# Reshaping a nanobody against a toxin-antitoxin repressor

The target is the cytotoxic translational repressor of a toxin-antitoxin stability system from Pseudomonadota.

Target sequence, possibly one domain of the protein: MTWTVILTGRAYKQLKKLPTTIQDLADAAIHDLEAAGPKPMGWDVRKTGDDEYRLRLTYRYRMRYRVVGGQLQIEVFYLGHRKDAYR

Starting nanobody, numbered sequentially along the chain: QVQLVESGGGSVQAGGSLRLSCAASGNTDDIQMMGWFRQAPGKEREGVAALTVLFGSTYYADSVKGRFTVSLDNAKNTVYLQMNSLKPEDTALYYCAAALLLRTNLELEPEVYDYWGQGTQVTVSA

Folding the sequences together gives this model.
Amino acid sequence: MTWTVILTGRAYKQLKKLPTTIQDLADAAIHDLEAAGPKPMGWDVRKTGDDEYRLRLTYRYRMRYRVVGGQLQIEVFYLGHRKDAYR
Amino acid sequence: QVQLVESGGGSVQAGGSLRLSCAASGNTDDIQMMGWFRQAPGKEREGVAALTVLFGSTYYADSVKGRFTVSLDNAKNTVYLQMNSLKPEDTALYYCAAALLLRTNLELEPEVYDYWGQGTQVTVSA
């Protein structure tokens, strides 16, 4: 079962500003979300609301996403520092 | 808005090579994916090759794997399609396309692409 992962325009702009090592982790996480859905093995994932999740890239950096439309679709809407993740 | 201009098409004999270029201009900073598509007479437009702009991950139709290579020169905002070992079945109008949103597993689907070039003709004779 394969998921479509979408990066919003805002999340993409955030991704471009991250350190290269964090960009690489985000890429790996996106591939694992595509393959396994919202709770991929090997990542520290926490449900943060109805159909919303937070994935830890590192101690300081977070990816936030939601399952959309009840379909095999994940929308990544945040990539950035943990202290700004819930603004 | 993004403008895409293809070049490099032409006629070659089977077994030959061509290199297509697609120059992107305008608001290109927000493009997440670029790809090549083709349409032969009487057939539907089909995905050939695509890449993600930031990470350079590449995707190919099964019919072209091992023969075609997609690449990006970020400094020139130009995507290339190197086509080797060409077959008569590769004859088509080739289009460059760009997508504002990454959509995994849909990289070769025409409907997820927002901007299109005019196309460049590739003709491969037996």

The structures and binding changes described here all come from computation, with nothing measured in the lab.

## 1. Positions 105 and 106 in CDR3

The first mutant puts threonine in place of Asn105 and lysine in place of Leu106, and predicted affinity rises. Asn105 hydrogen-bonds to the target's Glu34 and Trp3 backbone and rests against Thr2 and Glu34. Threonine stays against Glu34 but trades those bonds for one to the target's Thr4. Lys106 also packs on Thr4, which leucine only grazes.

A closer fit around this strand residue may explain the gain, though neither substitution can be credited alone. Both are carried forward into the working design.

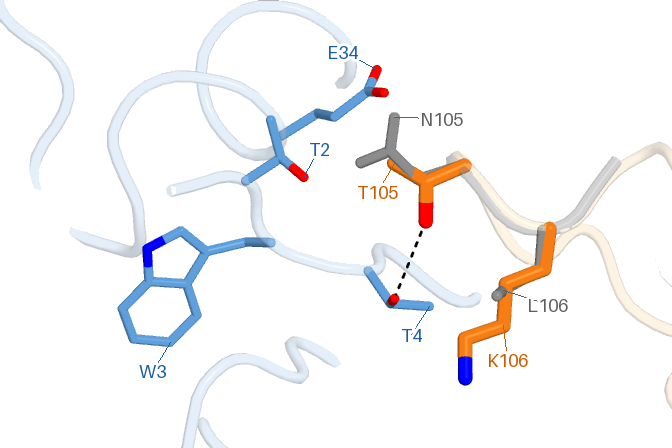
Threonine in place of Asn105 and lysine in place of Leu106, with old side chains gray, new ones orange, and the target's Thr2, Trp3, Thr4 and Glu34 blue. Throughout, dashed lines are the polar contacts of just the one model drawn; the text follows the consensus of the predictions, so the two can differ.

## 2. Position 31 in CDR1

With valine in place of Ile31, the nanobody ranks about the same. Either residue hydrogen-bonds to the target's Tyr12 through its own backbone, so a slightly shorter side chain probably makes little difference. The working design keeps isoleucine.

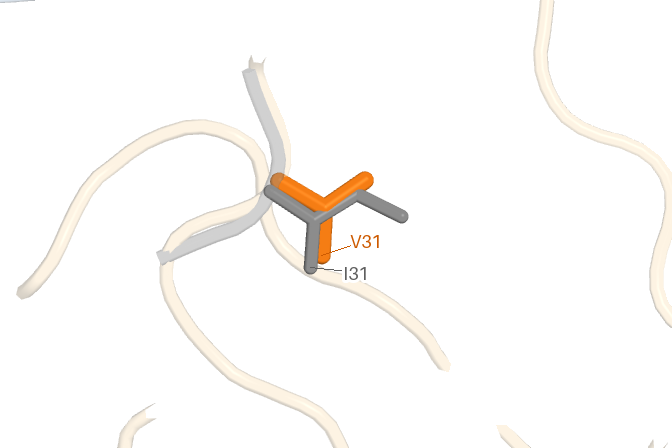
Valine in place of Ile31, with no target residue near enough to be drawn.

## 3. Position 29 in CDR1

Glutamate in place of Asp29 is predicted to be harmless. An acid near the target's Lys16 might suggest a salt bridge, but the contact is a hydrogen bond from the nanobody's backbone, which the longer residue preserves. Asp29 stays.

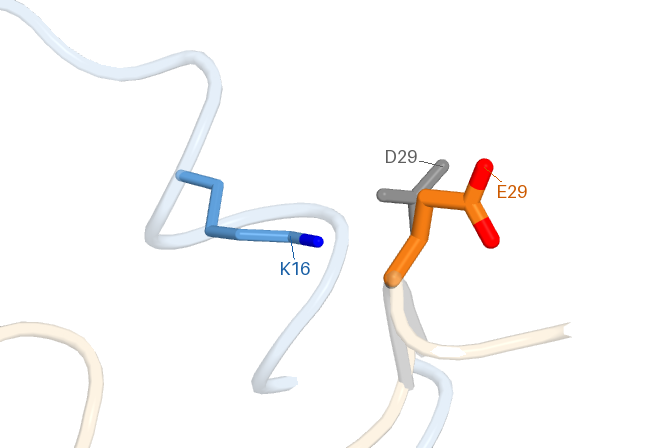
Glutamate in place of Asp29, beside the target's Lys16.

## 4. Position 32 in CDR1

Methionine in place of Gln32 is predicted to impair binding severely. Glutamine lies against the target's Tyr12 and hydrogen-bonds to the backbone of its Leu7. Methionine packs on both residues without that bond, and the nanobody's Leu101 loses touch with the target's Thr8.

A long, flexible side chain with no polar anchor may disturb the neighboring fit, although the contacts do not settle the cause. The substitution is dropped.

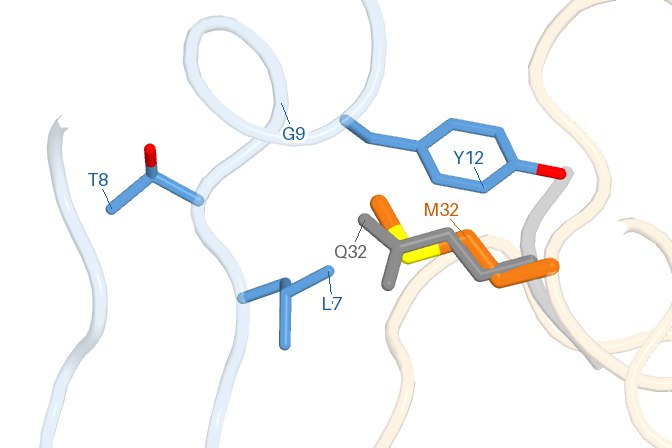
Methionine in place of Gln32, near the target's Leu7, Thr8, Gly9 and Tyr12.

## 5. Positions 55 and 102 in CDR2 and CDR3

This mutant combines tyrosine in place of Phe55 with tyrosine in place of Leu102, and it ranks far worse. In the working design, Phe55 lies on the target's Leu15, Gln23 and Asp27, while Leu102 brushes the strand from Val5 to Leu7.

The mutant yields no reliable model of the complex, so its contacts cannot be read. The added hydroxyl at 55 or the larger ring at 102 could be hard to accommodate. Neither is kept.

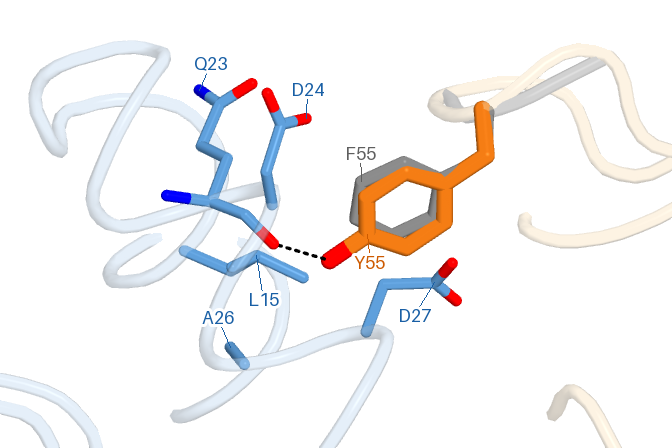
Tyrosine in place of Phe55, with the target's Leu15, Gln23, Asp24, Ala26 and Asp27.

## 6. Position 29 in CDR1

Asparagine in place of Asp29 leaves predicted affinity essentially level. The negative charge goes, yet the backbone hydrogen bond to the target's Lys16 remains, suggesting that charge contributes little here. The working design is unchanged.

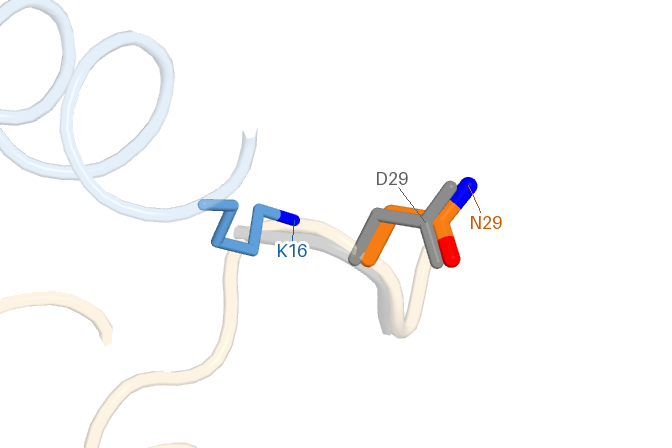
Asparagine in place of Asp29, next to the target's Lys16.

## 7. Positions 102 and 104 in CDR3

Given asparagine in place of Leu102 and tyrosine in place of Thr104, the nanobody underperforms badly in silico. Thr104 is closely engaged in the working design. It hydrogen-bonds to the backbone of the target's Trp3 and Val5, pairs its own backbone with that of Val5, and packs against Val5 and Glu34.

The mutant cannot be placed on the target with confidence. A tyrosine ring may be too large for threonine's niche, and asparagine makes position 102 polar, but their effects cannot be separated. Both are discarded.

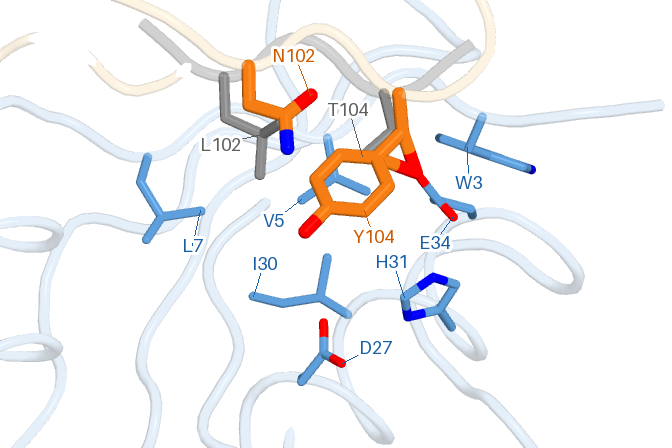
Tyrosine in place of Thr104 and asparagine in place of Leu102, with target residues including Trp3, Val5, Leu7 and Glu34.

## 8. Position 30 in CDR1

Glutamate in place of Asp30 makes no appreciable difference to the ranking. Both acids form a salt bridge with the target's Lys13, whose flexible side chain can probably adjust to either length. Asp30 is retained.

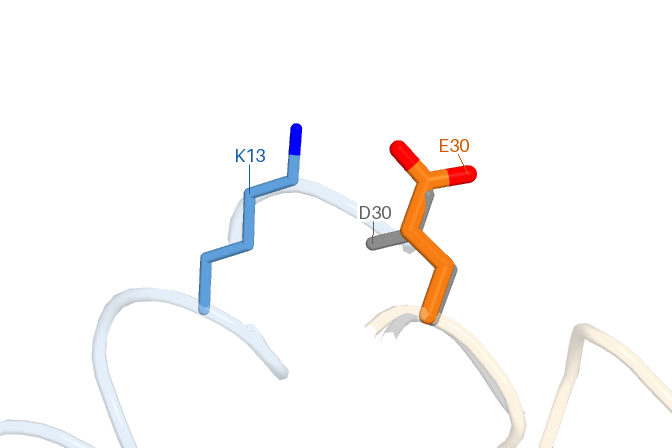
Glutamate in place of Asp30, alongside the target's Lys13.

## 9. Position 57 in CDR2

Histidine in place of Ser57 is predicted to improve binding. Serine has no lasting contact with the target, whereas histidine both packs against its Asp27 and hydrogen-bonds to it.

The imidazole ring reaches farther than a serine hydroxyl and can donate a hydrogen bond to a carboxylate. It likely extends the interface beside the patch that the nanobody's Phe55 already covers. His57 joins the working design.

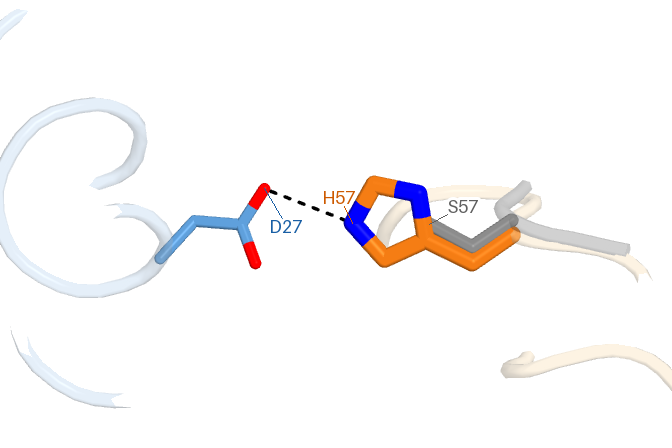
Histidine in place of Ser57, with the target's Asp27.

## 10. Position 104 in CDR3

With serine in place of Thr104, predicted affinity falls sharply. Serine keeps the hydrogen bonds to the target's Val5 and adds one to Glu34, but gives up the bond to Trp3 and the packing on Val5. The losses spread along the nanobody's loop. Leu102, which in the current working design packs on the target's Leu7 and pairs with its backbone, loses both contacts, and Thr105 comes away from Glu34.

Serine lacks only threonine's methyl group. That branch probably fills space against Val5 and favors the extended shape needed to lie along a strand. Thr104 stays.

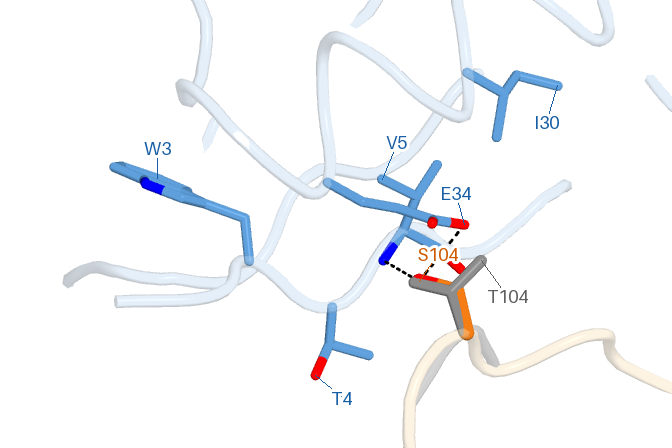
Serine in place of Thr104, among the target's Trp3, Thr4, Val5, Ile30 and Glu34.

## 11. Positions 102 and 105 in CDR3

Phenylalanine in place of Leu102, together with arginine in place of Thr105, is predicted to be very harmful. Phe102 only skims the target's strand, without leucine's packing and backbone bond to Leu7. Arg105 still touches the target's Thr2 and Glu34 but lacks threonine's hydrogen bond to Thr4, and it forms no salt bridge with Glu34. The nanobody's Lys106 also leaves Thr4.

CDR3 appears to loosen from the strand, though either larger residue could be responsible. Neither is adopted.

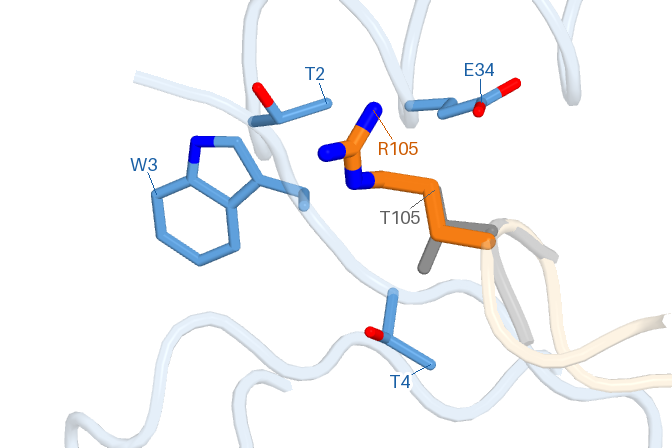
Arginine in place of Thr105, near the target's Thr2, Trp3, Thr4 and Glu34.

## 12. Position 54 in CDR2

A mutant with isoleucine in place of Leu54 ranks worse. Both isomers pack on the target's Tyr12, Leu15 and Lys16, but the neighboring Phe55 of the nanobody shifts, losing the target's Gln23 and meeting Ile30 instead.

Isoleucine branches closer to the backbone, so it may fill this helical surface differently and nudge the adjacent ring. The working design keeps leucine.

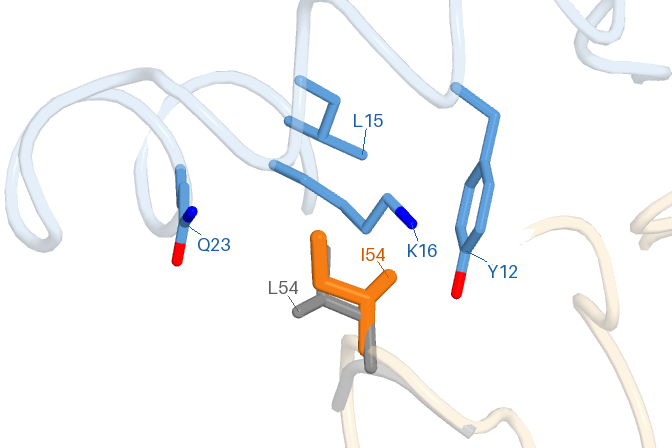
Isoleucine in place of Leu54, against the target's Tyr12, Leu15, Lys16 and Gln23.

## 13. Positions 31 and 54 in CDR1 and CDR2

Pairing tyrosine in place of Ile31 with alanine in place of Leu54 brings a large drop in predicted affinity. Tyr31 preserves the backbone hydrogen bond to the target's Tyr12. Ala54 still touches Tyr12 but cannot reach Leu15 or Lys16, and the nanobody's Phe55 again moves from the target's Gln23 toward Ile30.

Lost hydrophobic packing at 54 is a plausible cause, consistent with the sensitivity to isoleucine, but Tyr31 may contribute too. Both are set aside.

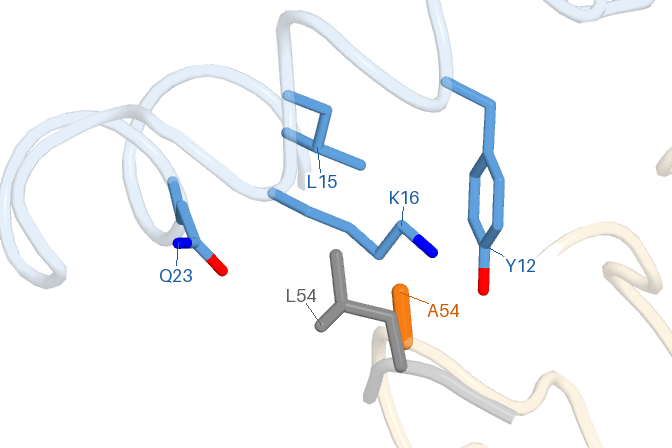
Alanine in place of Leu54, with the target's Tyr12, Leu15, Lys16 and Gln23.

## 14. Position 53 in CDR2

Tyrosine in place of Val53 underperforms in silico. Like valine, it makes only glancing contact with the target's Tyr12, while the nanobody's Leu102 stops packing on the target's Leu7. The extra bulk seems to unsettle CDR3 without adding useful contact of its own. Val53 remains.

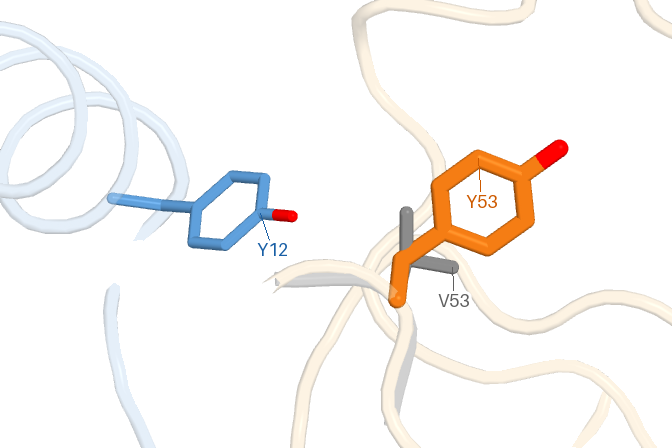
Tyrosine in place of Val53, near the target's Tyr12.

## 15. Position 32 in CDR1

Proline in place of Gln32 is predicted to be helpful. It keeps the packing on the target's Tyr12 and gives up the hydrogen bond to the Leu7 backbone, so the loss of that bond cannot by itself explain methionine's poor showing.

The surrounding nanobody residues rearrange. Asp30 now packs on the target's Lys13 and forms a salt bridge with Lys16, while Leu54 exchanges Lys16 for Gln23. Ile31 loses its backbone bond to Tyr12, and Thr105 parts from Thr2. Proline restricts the backbone, and may hold CDR1 in a shape that better suits the target's helix. Pro32 enters the working design.

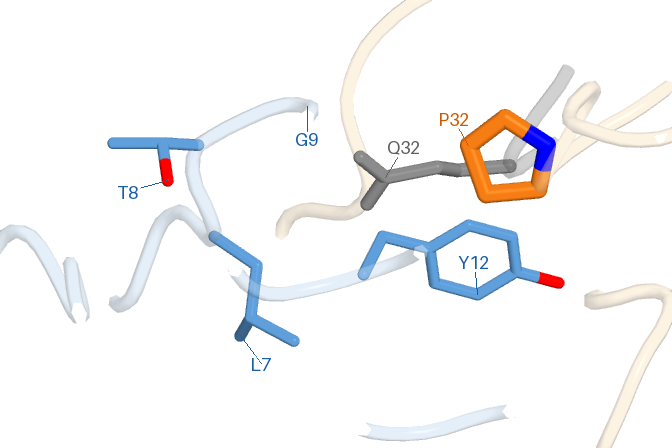
Proline in place of Gln32, beside the target's Leu7, Thr8, Gly9 and Tyr12.

## 16. Position 32 in CDR1

Glutamate in place of Pro32 ranks much worse. It still packs on the target's Tyr12, but the gains that came with proline are undone. The nanobody's Asp30 loses its packing on the target's Lys13 and its salt bridge to Lys16, and Leu54 returns from Gln23 to Lys16.

Like methionine, glutamate offers neither proline's rigidity nor glutamine's hydrogen-bond donor, which may explain why both fare poorly. Pro32 stays.

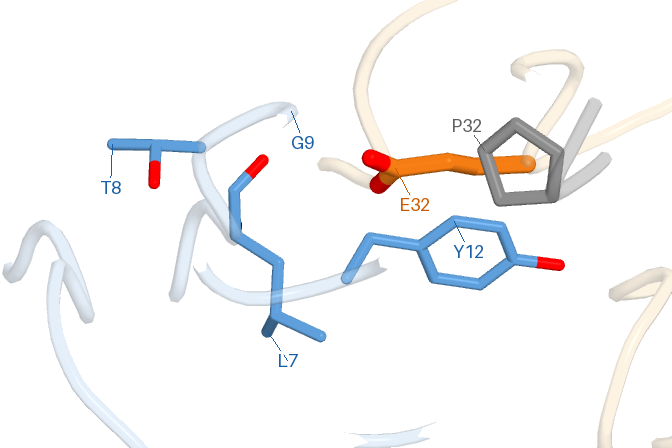
Glutamate in place of Pro32, near the target's Leu7, Thr8, Gly9 and Tyr12.

## 17. Position 29 in CDR1

Glycine in place of Asp29 is neutral for predicted binding. The backbone hydrogen bond to the target's Lys16 persists even without a side chain, in line with the glutamate and asparagine mutants. The working design keeps Asp29.

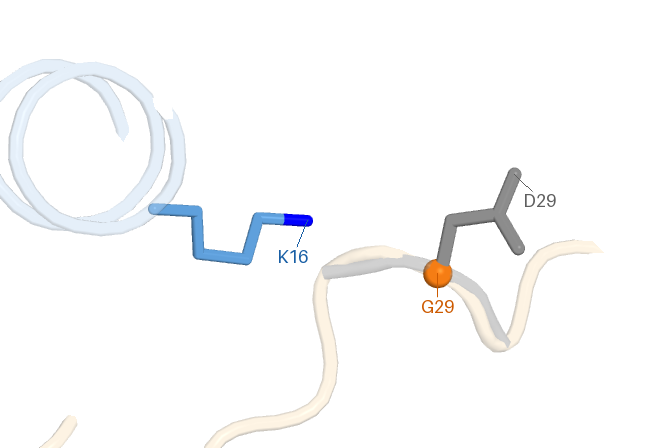
Glycine in place of Asp29, with the target's Lys16.

## The resulting design

The best design overall is mutant 15, which carries Pro32, His57, Thr105 and Lys106. It ranks far better than the starting nanobody, and its interface is predicted with confidence.

Final sequence: QVQLVESGGGSVQAGGSLRLSCAASGNTDDIPMMGWFRQAPGKEREGVAALTVLFGHTYYADSVKGRFTVSLDNAKNTVYLQMNSLKPEDTALYYCAAALLLRTTKELEPEVYDYWGQGTQVTVSA

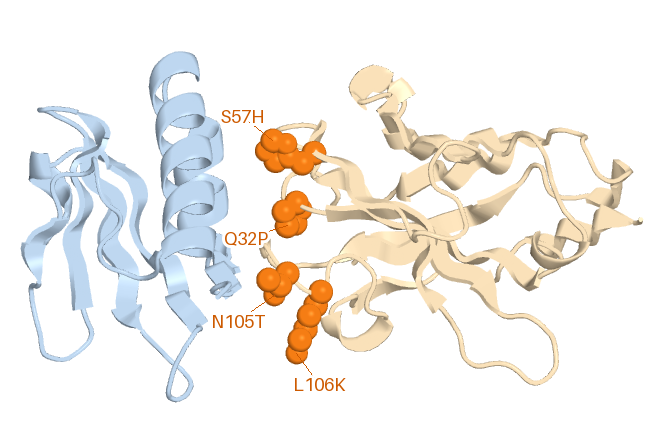
The whole final complex, with the target pale blue, the nanobody pale orange, and side chains that differ from the start as orange spheres.

## What this target wants from a binder

The predictions favor a CDR3 that lies along the target's strand from Trp3 to Leu7. The nanobody's Thr104 anchors it with a small, branched, hydrogen-bonding side chain, for which even serine is a poor substitute. Leu102 pairs with the target's Leu7 backbone and packs on Leu7 and Tyr12, while Leu101 and Arg103 cover Ile6. Thr105, favored in combination with Lys106, engages the target's Thr4.

On the target's helices, the modelled preference is for leucine at nanobody position 54, against Tyr12, Leu15 and Gln23. Phe55 lies beside it, and histidine at 57 supplies a hydrogen bond to the target's Asp27. In CDR1, the predictions favor a rigid proline at 32 against the target's Tyr12, with an acid at 30 near its Lys13 and Lys16. Position 29 binds through its backbone and tolerates every substitution tried, and position 31 accepts valine.

The predictions argue against methionine or glutamate at 32, tyrosine at 53, and reshaping Leu54 or Thr104. Every mutant that replaces Leu102 or Phe55 also ranks far worse, but each carries another substitution, so the case for preserving those residues is less direct.